Q: The target is a Streptococcus protein with a role in replication, or possibly one domain of it.

Target sequence: MKAIYKNKEAEVWRIAKDDLNQPSWVSEAFAKNYLYWLDNHLRILIPALYPNWSKDSRNFGYGMYAVGYIGDVIDLTNGKVVSKAKFEKDYRLI

Starting binder: MVEELPDGGFLLVDEDIGYVLRIRRDPRTGKLLHYVRNLNDGEAYEADFPPSVTPEEVERSPFFYIMPEAFQRRFREVLRRLFAQ

Here is the predicted structure of the unmutated complex.
Amino acid sequence: MKAIYKNKEAEVWRIAKDDLNQPSWVSEAFAKNYLYWLDNHLRILIPALYPNWSKDSRNFGYGMYAVGYIGDVIDLTNGKVVSKAKFEKDYRLI
Amino acid sequence: MVEELPDGGFLLVDEDIGYVLRIRRDPRTGKLLHYVRNLNDGEAYEADFPPSVTPEEVERSPFFYIMPEAFQRRFREVLRRLFAQ
């Protein structure tokens, strides 16, 4: 799904359980365990948001995750999770 | 504000810096679970450190460096209290 942020295109996905229309990059991320559900929030492995980050994290012996709640938005282009309210304020769907 | 939690963990809230940190031990696995939230933008992160982690390992981790230096200083103080128990 595409949105505009600061006059530039961003690839986004609104976090939802059982989204039958989720983008293929989301499905691939779940398949690689880059995304998984913990209780009622989504854990997002840092390499999934910030690919160069994995070079620094590979030797730490722990998992580091961004947190996304249902209704929040993953902005893949800008490497962040955006709250529902901030997404509605700062983004425009196209 | 720093609050000791019933499980021996800690909650650090600094509204001036705009960050919240919670540390707790998972009783099932022994892992030291960290949660941090930036109150200014709502971004949050988690890190699951192994039971054997040292405060020095936490302080060298990428998780430590996602927060501003002023908050890192308060985090170090919490780590000292946590590991002094």
């Amino acid at each position: 799904m595409k949105a505009i942020y600061k006059n530039k295109e961003a690839e986004v996905w609104r976090i939802a359980k059982d989204d039958l229309n989720q983008p293929s990059w989301v499905s691939e991320a779940f398949a690689k365990n880059y995304l998984y559900w913990l209780d009622n929030h989504l854990r997002i492995l840092i390499p999934a948001l910030y690919p160069n980050w994995s070079k620094d994290s590979r030797n730490f012996g722990y998992g580091m995750y961004a947190v996304g709640y249902i209704g929040d938005v993953i902005d893949l282009t800008n490497g962040k999770v955006v709250s529902k309210a901030k997404f509605e304020k700062d983004y425009r769907l196209i | 504000m720093v609050e000791e939690l019933p499980d021996g963990g800690f909650l650090l809230v600094d509204e001036d810096i705009g960050y919240v940190l919670r540390i707790r031990r998972d009783p099932r696995t022994g892992k030291l679970l960290h949660y941090v939230r930036n109150l200014n933008d709502g971004e949050a992160y988690e890190a699951d450190f192994p039971p054997s982690v040292t405060p020095e390992e936490v302080e060298r981790s990428p998780f430590f460096y996602i927060m501003p230096e002023a908050f890192q200083r308060r985090f170090r103080e919490v780590l000292r209290r946590l590991f002094a128990q």

A: All structures and binding effects discussed here are computed, not measured.

Q: The binder's P62, in its second helix, touches target W53, F60, Y62 and M64. What does P62F do?

A: It is predicted to be neutral, so the parent sequence stays. The phenylalanine meets target I46 and W53 but gives up the other partners, perhaps an even trade.

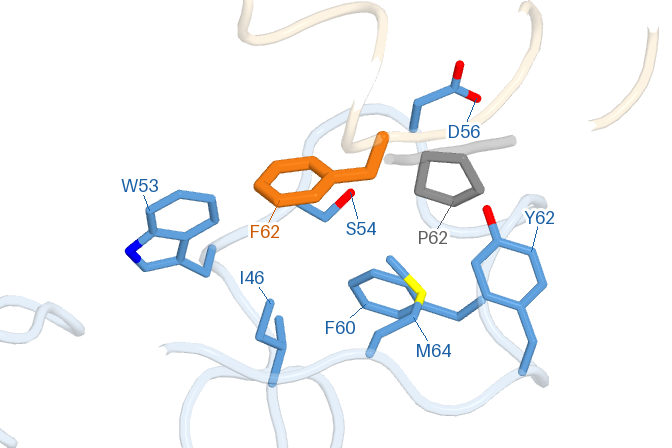
Binder P62F near target I46, W53, F60, Y62 and M64, with the old side chain gray, the new one orange and target residues blue. Only one of the repeated predictions is pictured each time, with dashes for its possible hydrogen bonds; the text counts only contacts that most of the models share.

Q: The binder's loop residue P50 only grazes target G61 and Y62. What about P50F?

A: It is predicted to be strongly deleterious, and the binder has no reliable placement. Such light contacts explain little; proline's rigid ring may shape the loop.

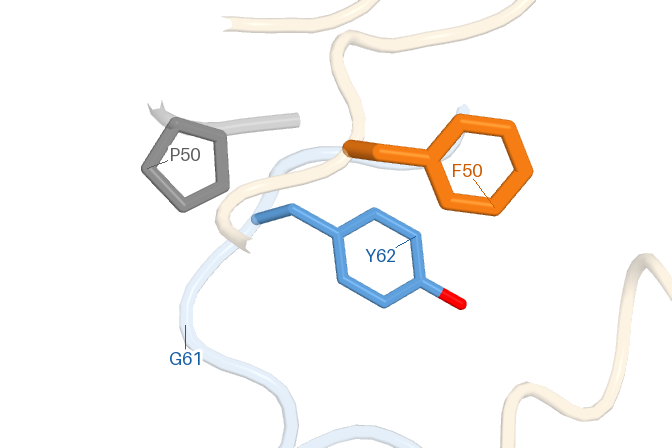
P50F, overlaid on the parent's pose, beside target G61 and Y62.

Q: D48, on the binder's fifth strand, forms a salt bridge with target R43 and a backbone hydrogen bond with target G63. How does D48L fare?

A: This mutant is a far poorer predicted binder, with an uncertain pose. Leucine cannot balance the arginine's positive charge, which probably matters.

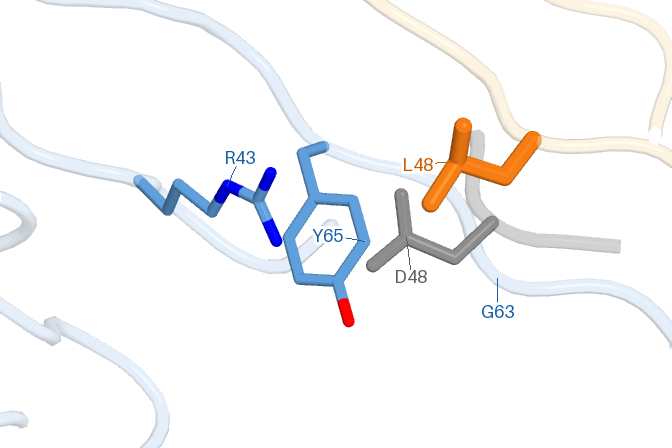
D48L with target R43, G63 and Y65.

Q: Back at binder P50, by target G61 and Y62, what does P50I do?

A: It is predicted to impair binding severely, leaving no dependable pose. Isoleucine, like phenylalanine, may not hold the loop as proline does.

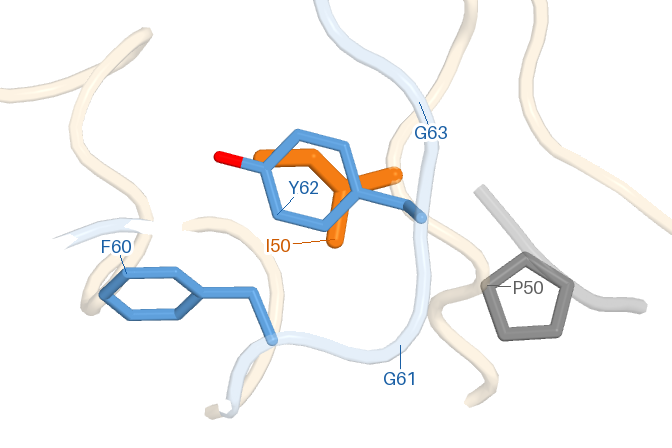
P50I, overlaid on the parent's pose, near target G61 and Y62.

Q: Binder E46, also on the fifth strand, forms a salt bridge with target R43, hydrogen-bonds to H41, touches V67 and pairs backbones with Y65. What about E46D?

A: The substitution is predicted to be very harmful, and the docking becomes uncertain. Aspartate keeps the charge but is one carbon shorter, so it may not reach the target's R43 and H41 together.

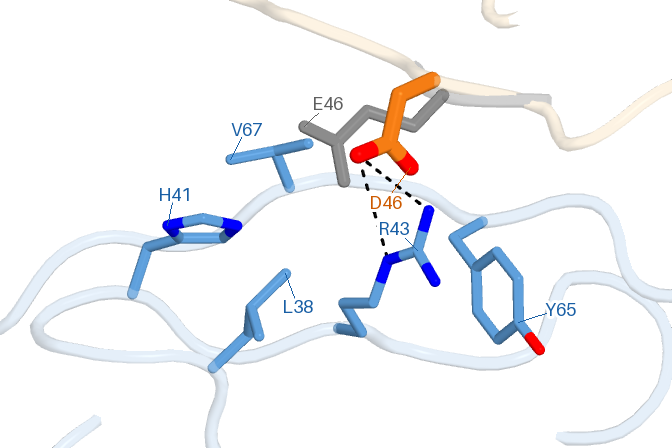
E46D with target H41, R43, Y65 and V67.

Q: And E46L, at that same contact with target H41, R43 and V67?

A: The predicted effect is strongly deleterious, with no settled binding mode. Leucine might suit the valine, but it offers neither a salt bridge nor a side-chain hydrogen bond.

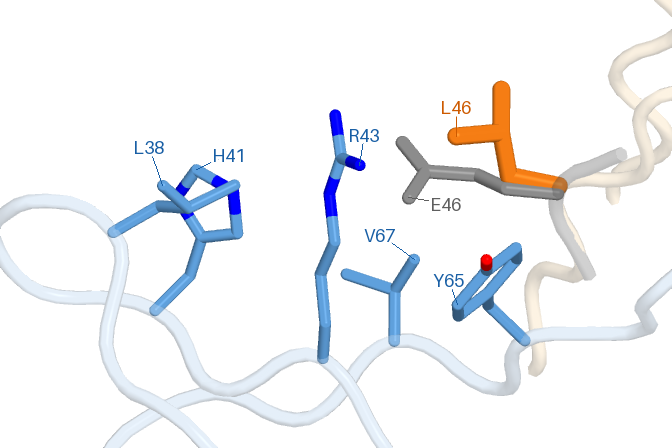
E46L with target H41, R43, Y65 and V67.

Q: On the same binder strand, A44 rests against target V67 and hydrogen-bonds to its backbone. What does A44L do?

A: It is predicted to impair binding. Both interactions with V67 survive, so the contacts don't explain the loss; the extra bulk may fit awkwardly.

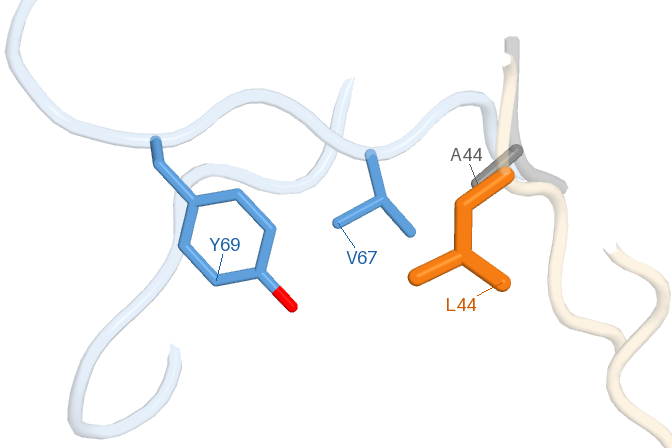
A44L beside target V67 and Y69.

Q: Binder S61 touches target Y62, and binder P62 meets target W53, F60, Y62 and M64. What about S61D with P62D?

A: Together they are predicted to be harmful, and the pose is unreliable. Adjacent negative charges probably suit this largely aromatic surface poorly, though neither substitution can be singled out.

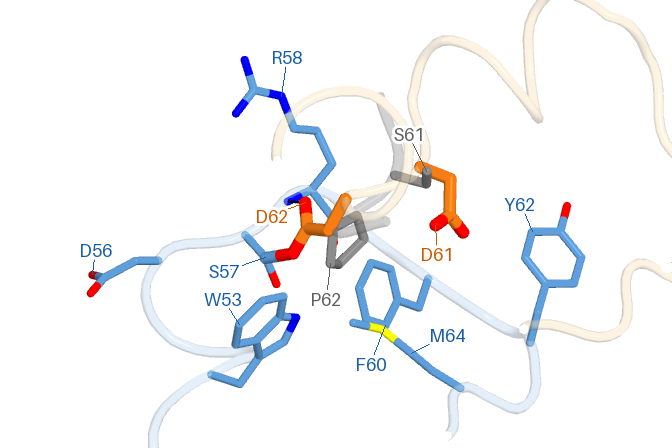
S61D and P62D near target W53, F60, Y62 and M64.

Q: Next, A44V and E46M change the binder's contacts with target V67 and, for E46, with H41, R43 and Y65. What happens?

A: The result is a much poorer predicted binder that cannot be placed with confidence. Losing the glutamate's salt bridge could suffice, but valine's share is unknown.

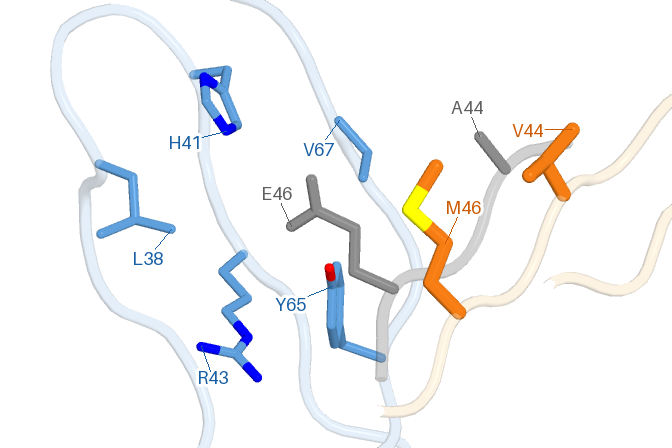
A44V and E46M with target H41, R43, Y65 and V67.

Q: Y45, on the binder's fifth strand, lies against target I46 and A66. How does Y45F fare?

A: It is predicted to be beneficial and becomes the parent sequence. The ring keeps those partners and adds target Y50 and W53. Without its hydroxyl, it probably settles more easily into this hydrophobic patch.

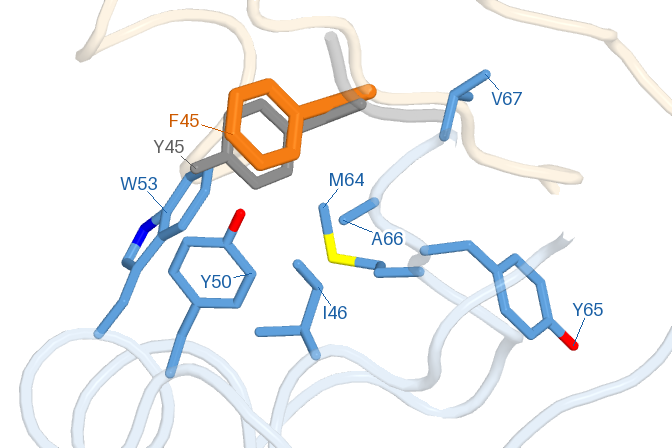
Y45F among target I46, Y50, W53 and A66.

Q: In this new parent sequence, binder D48 still engages target R43 and G63. What about D48M?

A: Binding is predicted to be greatly impaired, with no trustworthy pose. Methionine is more flexible than leucine but just as uncharged, again pointing to the salt bridge.

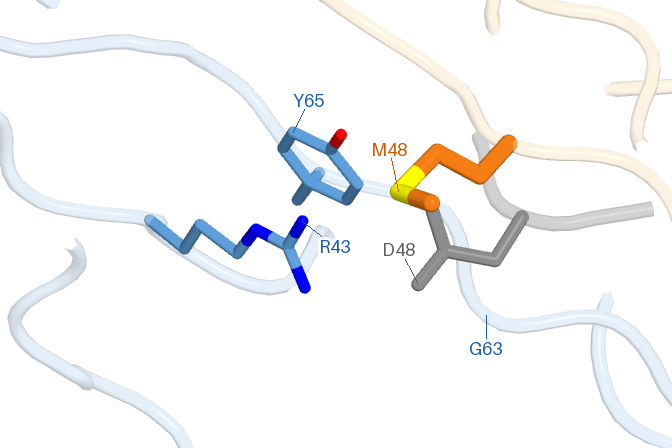
D48M with target R43, G63 and Y65.

Q: F49, on the same binder strand, leans on target Y62. What does F49R do?

A: It is predicted to be very harmful, and the binder's position becomes doubtful. A flexible, charged side chain probably substitutes poorly for contact between aromatic rings.

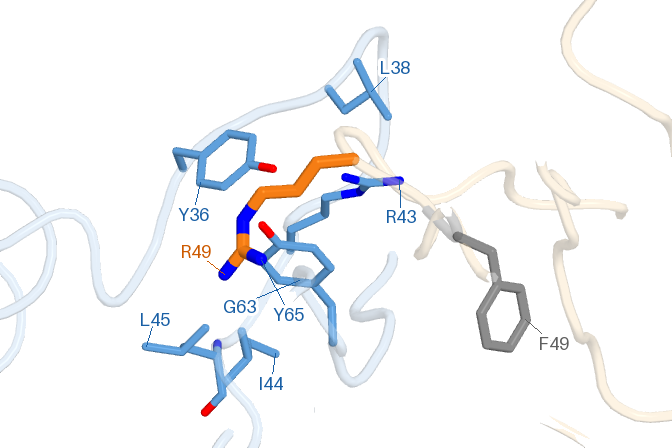
F49R, overlaid on the parent's pose, with target Y36, L38, R43 and Y65.

Q: Returning to binder A44 and its partner, target V67, what about A44M?

A: This is predicted to be strongly deleterious. Methionine keeps the V67 interactions and reaches target Y69, while binder I66 gains contact with target M64. However, binder Y35 loses its hydrogen bond to Y69. As with leucine, added bulk may disturb a close fit.

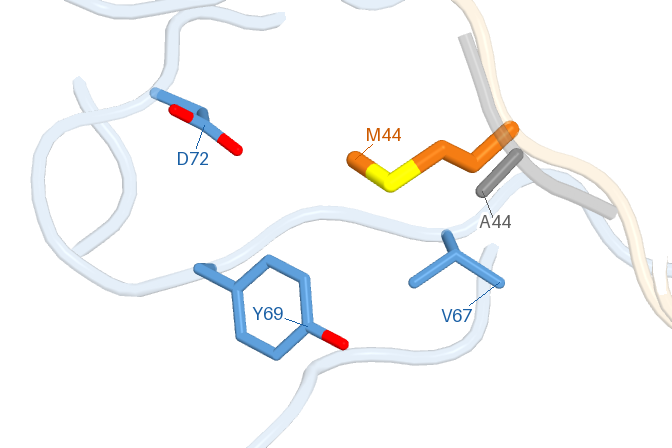
A44M near target V67, Y69 and D72.

Q: Binder E46 and D48 both form salt bridges with target R43, and E46 also hydrogen-bonds to H41. What do E46Q and D48E do together?

A: They make a far poorer predicted binder, without a credible pose. One removes a charge and the other lengthens an acid. The site may demand both charge and geometry, but these effects cannot be separated.

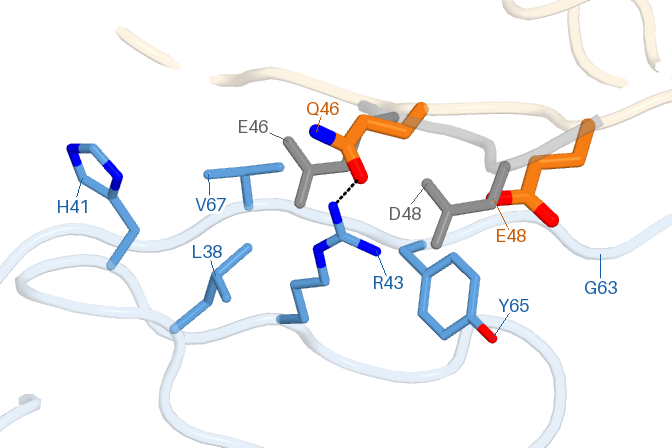
E46Q and D48E with target H41, R43, G63 and Y65.

Q: Binder P50 now rests on target Y62. How does P50A fare?

A: It is predicted to be harmful, though less so than the larger replacements were. Alanine keeps no lasting contact with the target. Since even a small residue falls short, proline's shape or rigidity probably matters.

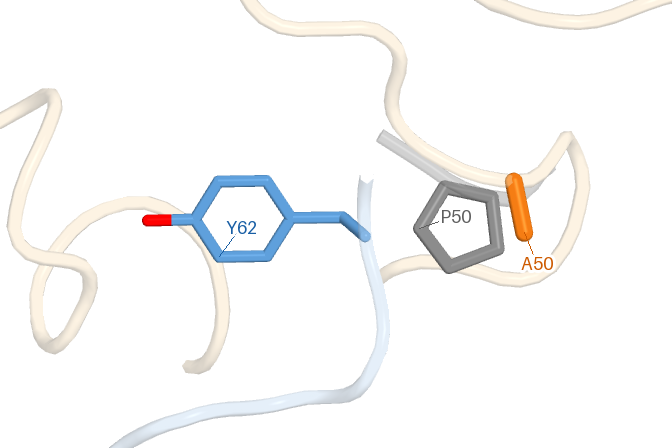
P50A beside target Y62.

Q: H34, on the binder's fourth strand, has no stable target contact, while binder P62 touches target W53, F60 and M64. What about H34N with P62F?

A: The pair is predicted to improve binding greatly, and this mutant becomes the parent sequence. N34 makes no stable contact either. F62 nestles against target Y50, W53, R58 and M64, with backbone hydrogen bonds to R58 and Y62.

Elsewhere, the backbone of binder D41 hydrogen-bonds with target S83, and binder V53 meets target F60. Binder F45 trades target Y50 and W53 for M64, and binder I66 leaves W53. The rings may share this patch more effectively. Yet P62F alone was predicted to be neutral before Y45F, so the gain may depend on F45, N34 or both.

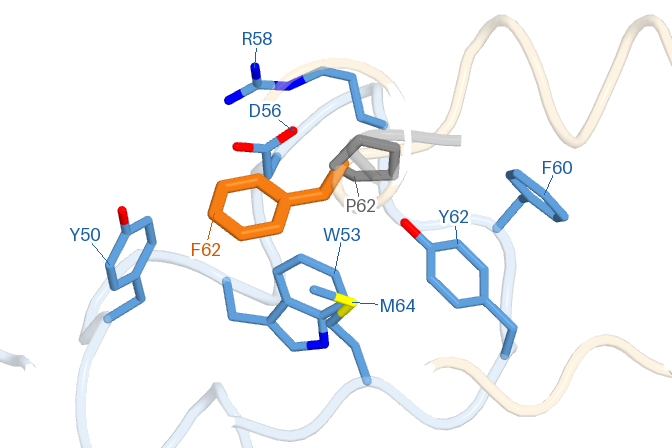
P62F among target Y50, W53, R58, Y62 and M64.

Q: Binder A44 pairs with target V67, and R60, in the binder's first helix, just brushes target R58. What do A44D and R60L do?

A: The combination is predicted to be severely deleterious, leaving the pose unresolved. A larger, charged residue against V67 is a plausible cause, but R60L is not tested alone.

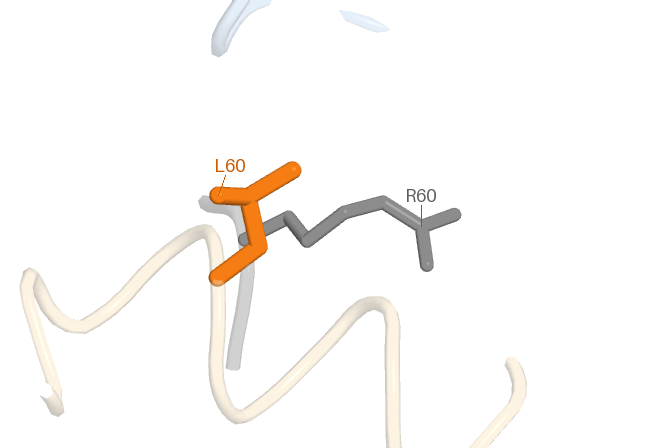
R60L, overlaid on the parent's pose, with no target residue close enough to draw.

Q: Binder F62 contacts target Y50, W53, R58 and M64, and its backbone bonds to R58 and Y62. What about F62D?

A: It is predicted to impair binding. Aspartate keeps target W53 and the backbone bond to Y62, and hydrogen-bonds to S54, but loses Y50, R58 and M64. Binder F45 regains target W53, and binder A47 and F63 engage target Y62, while binder D41 loses its bond to target S83. The new contacts apparently cannot replace the ring's packing.

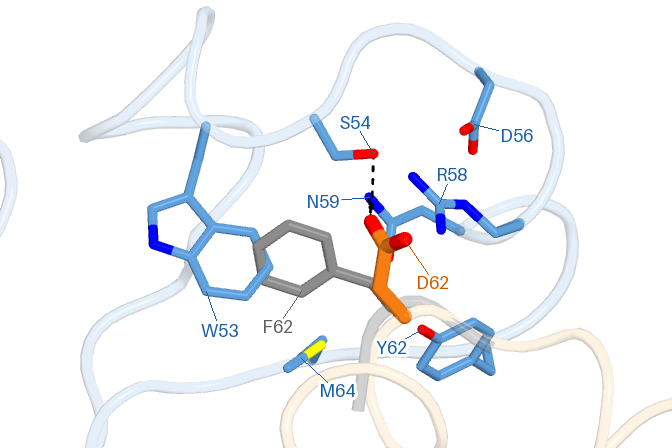
F62D near target W53, S54, R58, Y62 and M64.

Q: The binder's loop residue S61 touches target F60 and Y62. What does S61I do?

A: This mutant is a much poorer predicted binder. Isoleucine keeps target Y62 but swaps F60 for M64, which binder A47 now touches too. Binder F45, F49 and D41 lose target M64, F60 and S83, respectively. The branched side chain may push the surrounding interface out of place.

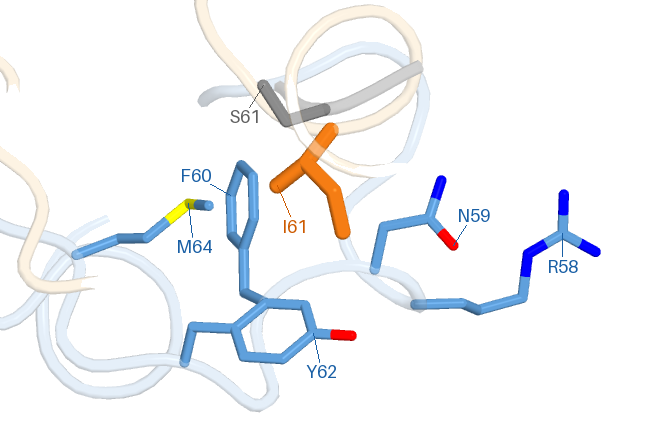
S61I near target F60, Y62 and M64.

Q: Which design comes out best overall?

A: The one carrying H34N, Y45F and P62F. It is a far better predicted binder than the start, with a confidently modelled interface.

Final binder: MVEELPDGGFLLVDEDIGYVLRIRRDPRTGKLLNYVRNLNDGEAFEADFPPSVTPEEVERSFFFYIMPEAFQRRFREVLRRLFAQ

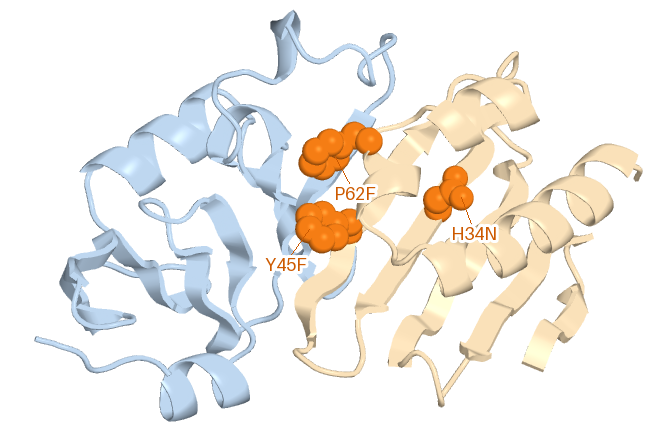
The final complex, with the target pale blue, the binder pale orange and the side chains that differ from the start as orange spheres.

Q: What does this target want from a binder?

A: The predictions favor a binder strand whose positions 44, 46 and 48 hydrogen-bond to the backbones of target V67, Y65 and G63. Along it, they favor small alanine at 44, glutamate at 46 for target H41 and R43, and aspartate at 48 for R43.

They also favor phenylalanines at binder positions 45, 49 and 62: the first against target I46, M64 and A66, the second against F60 and Y62, and the third against Y50, W53, R58 and M64. Support for binder F62 comes with F45 and N34 present. In the binder's loops, proline at 50 and small serine at 61 are preferred.

The predictions argue against removing either acid's charge, shortening E46, replacing P50, adding bulk at 44 or 61, and putting charged residues in place of F49 or F62.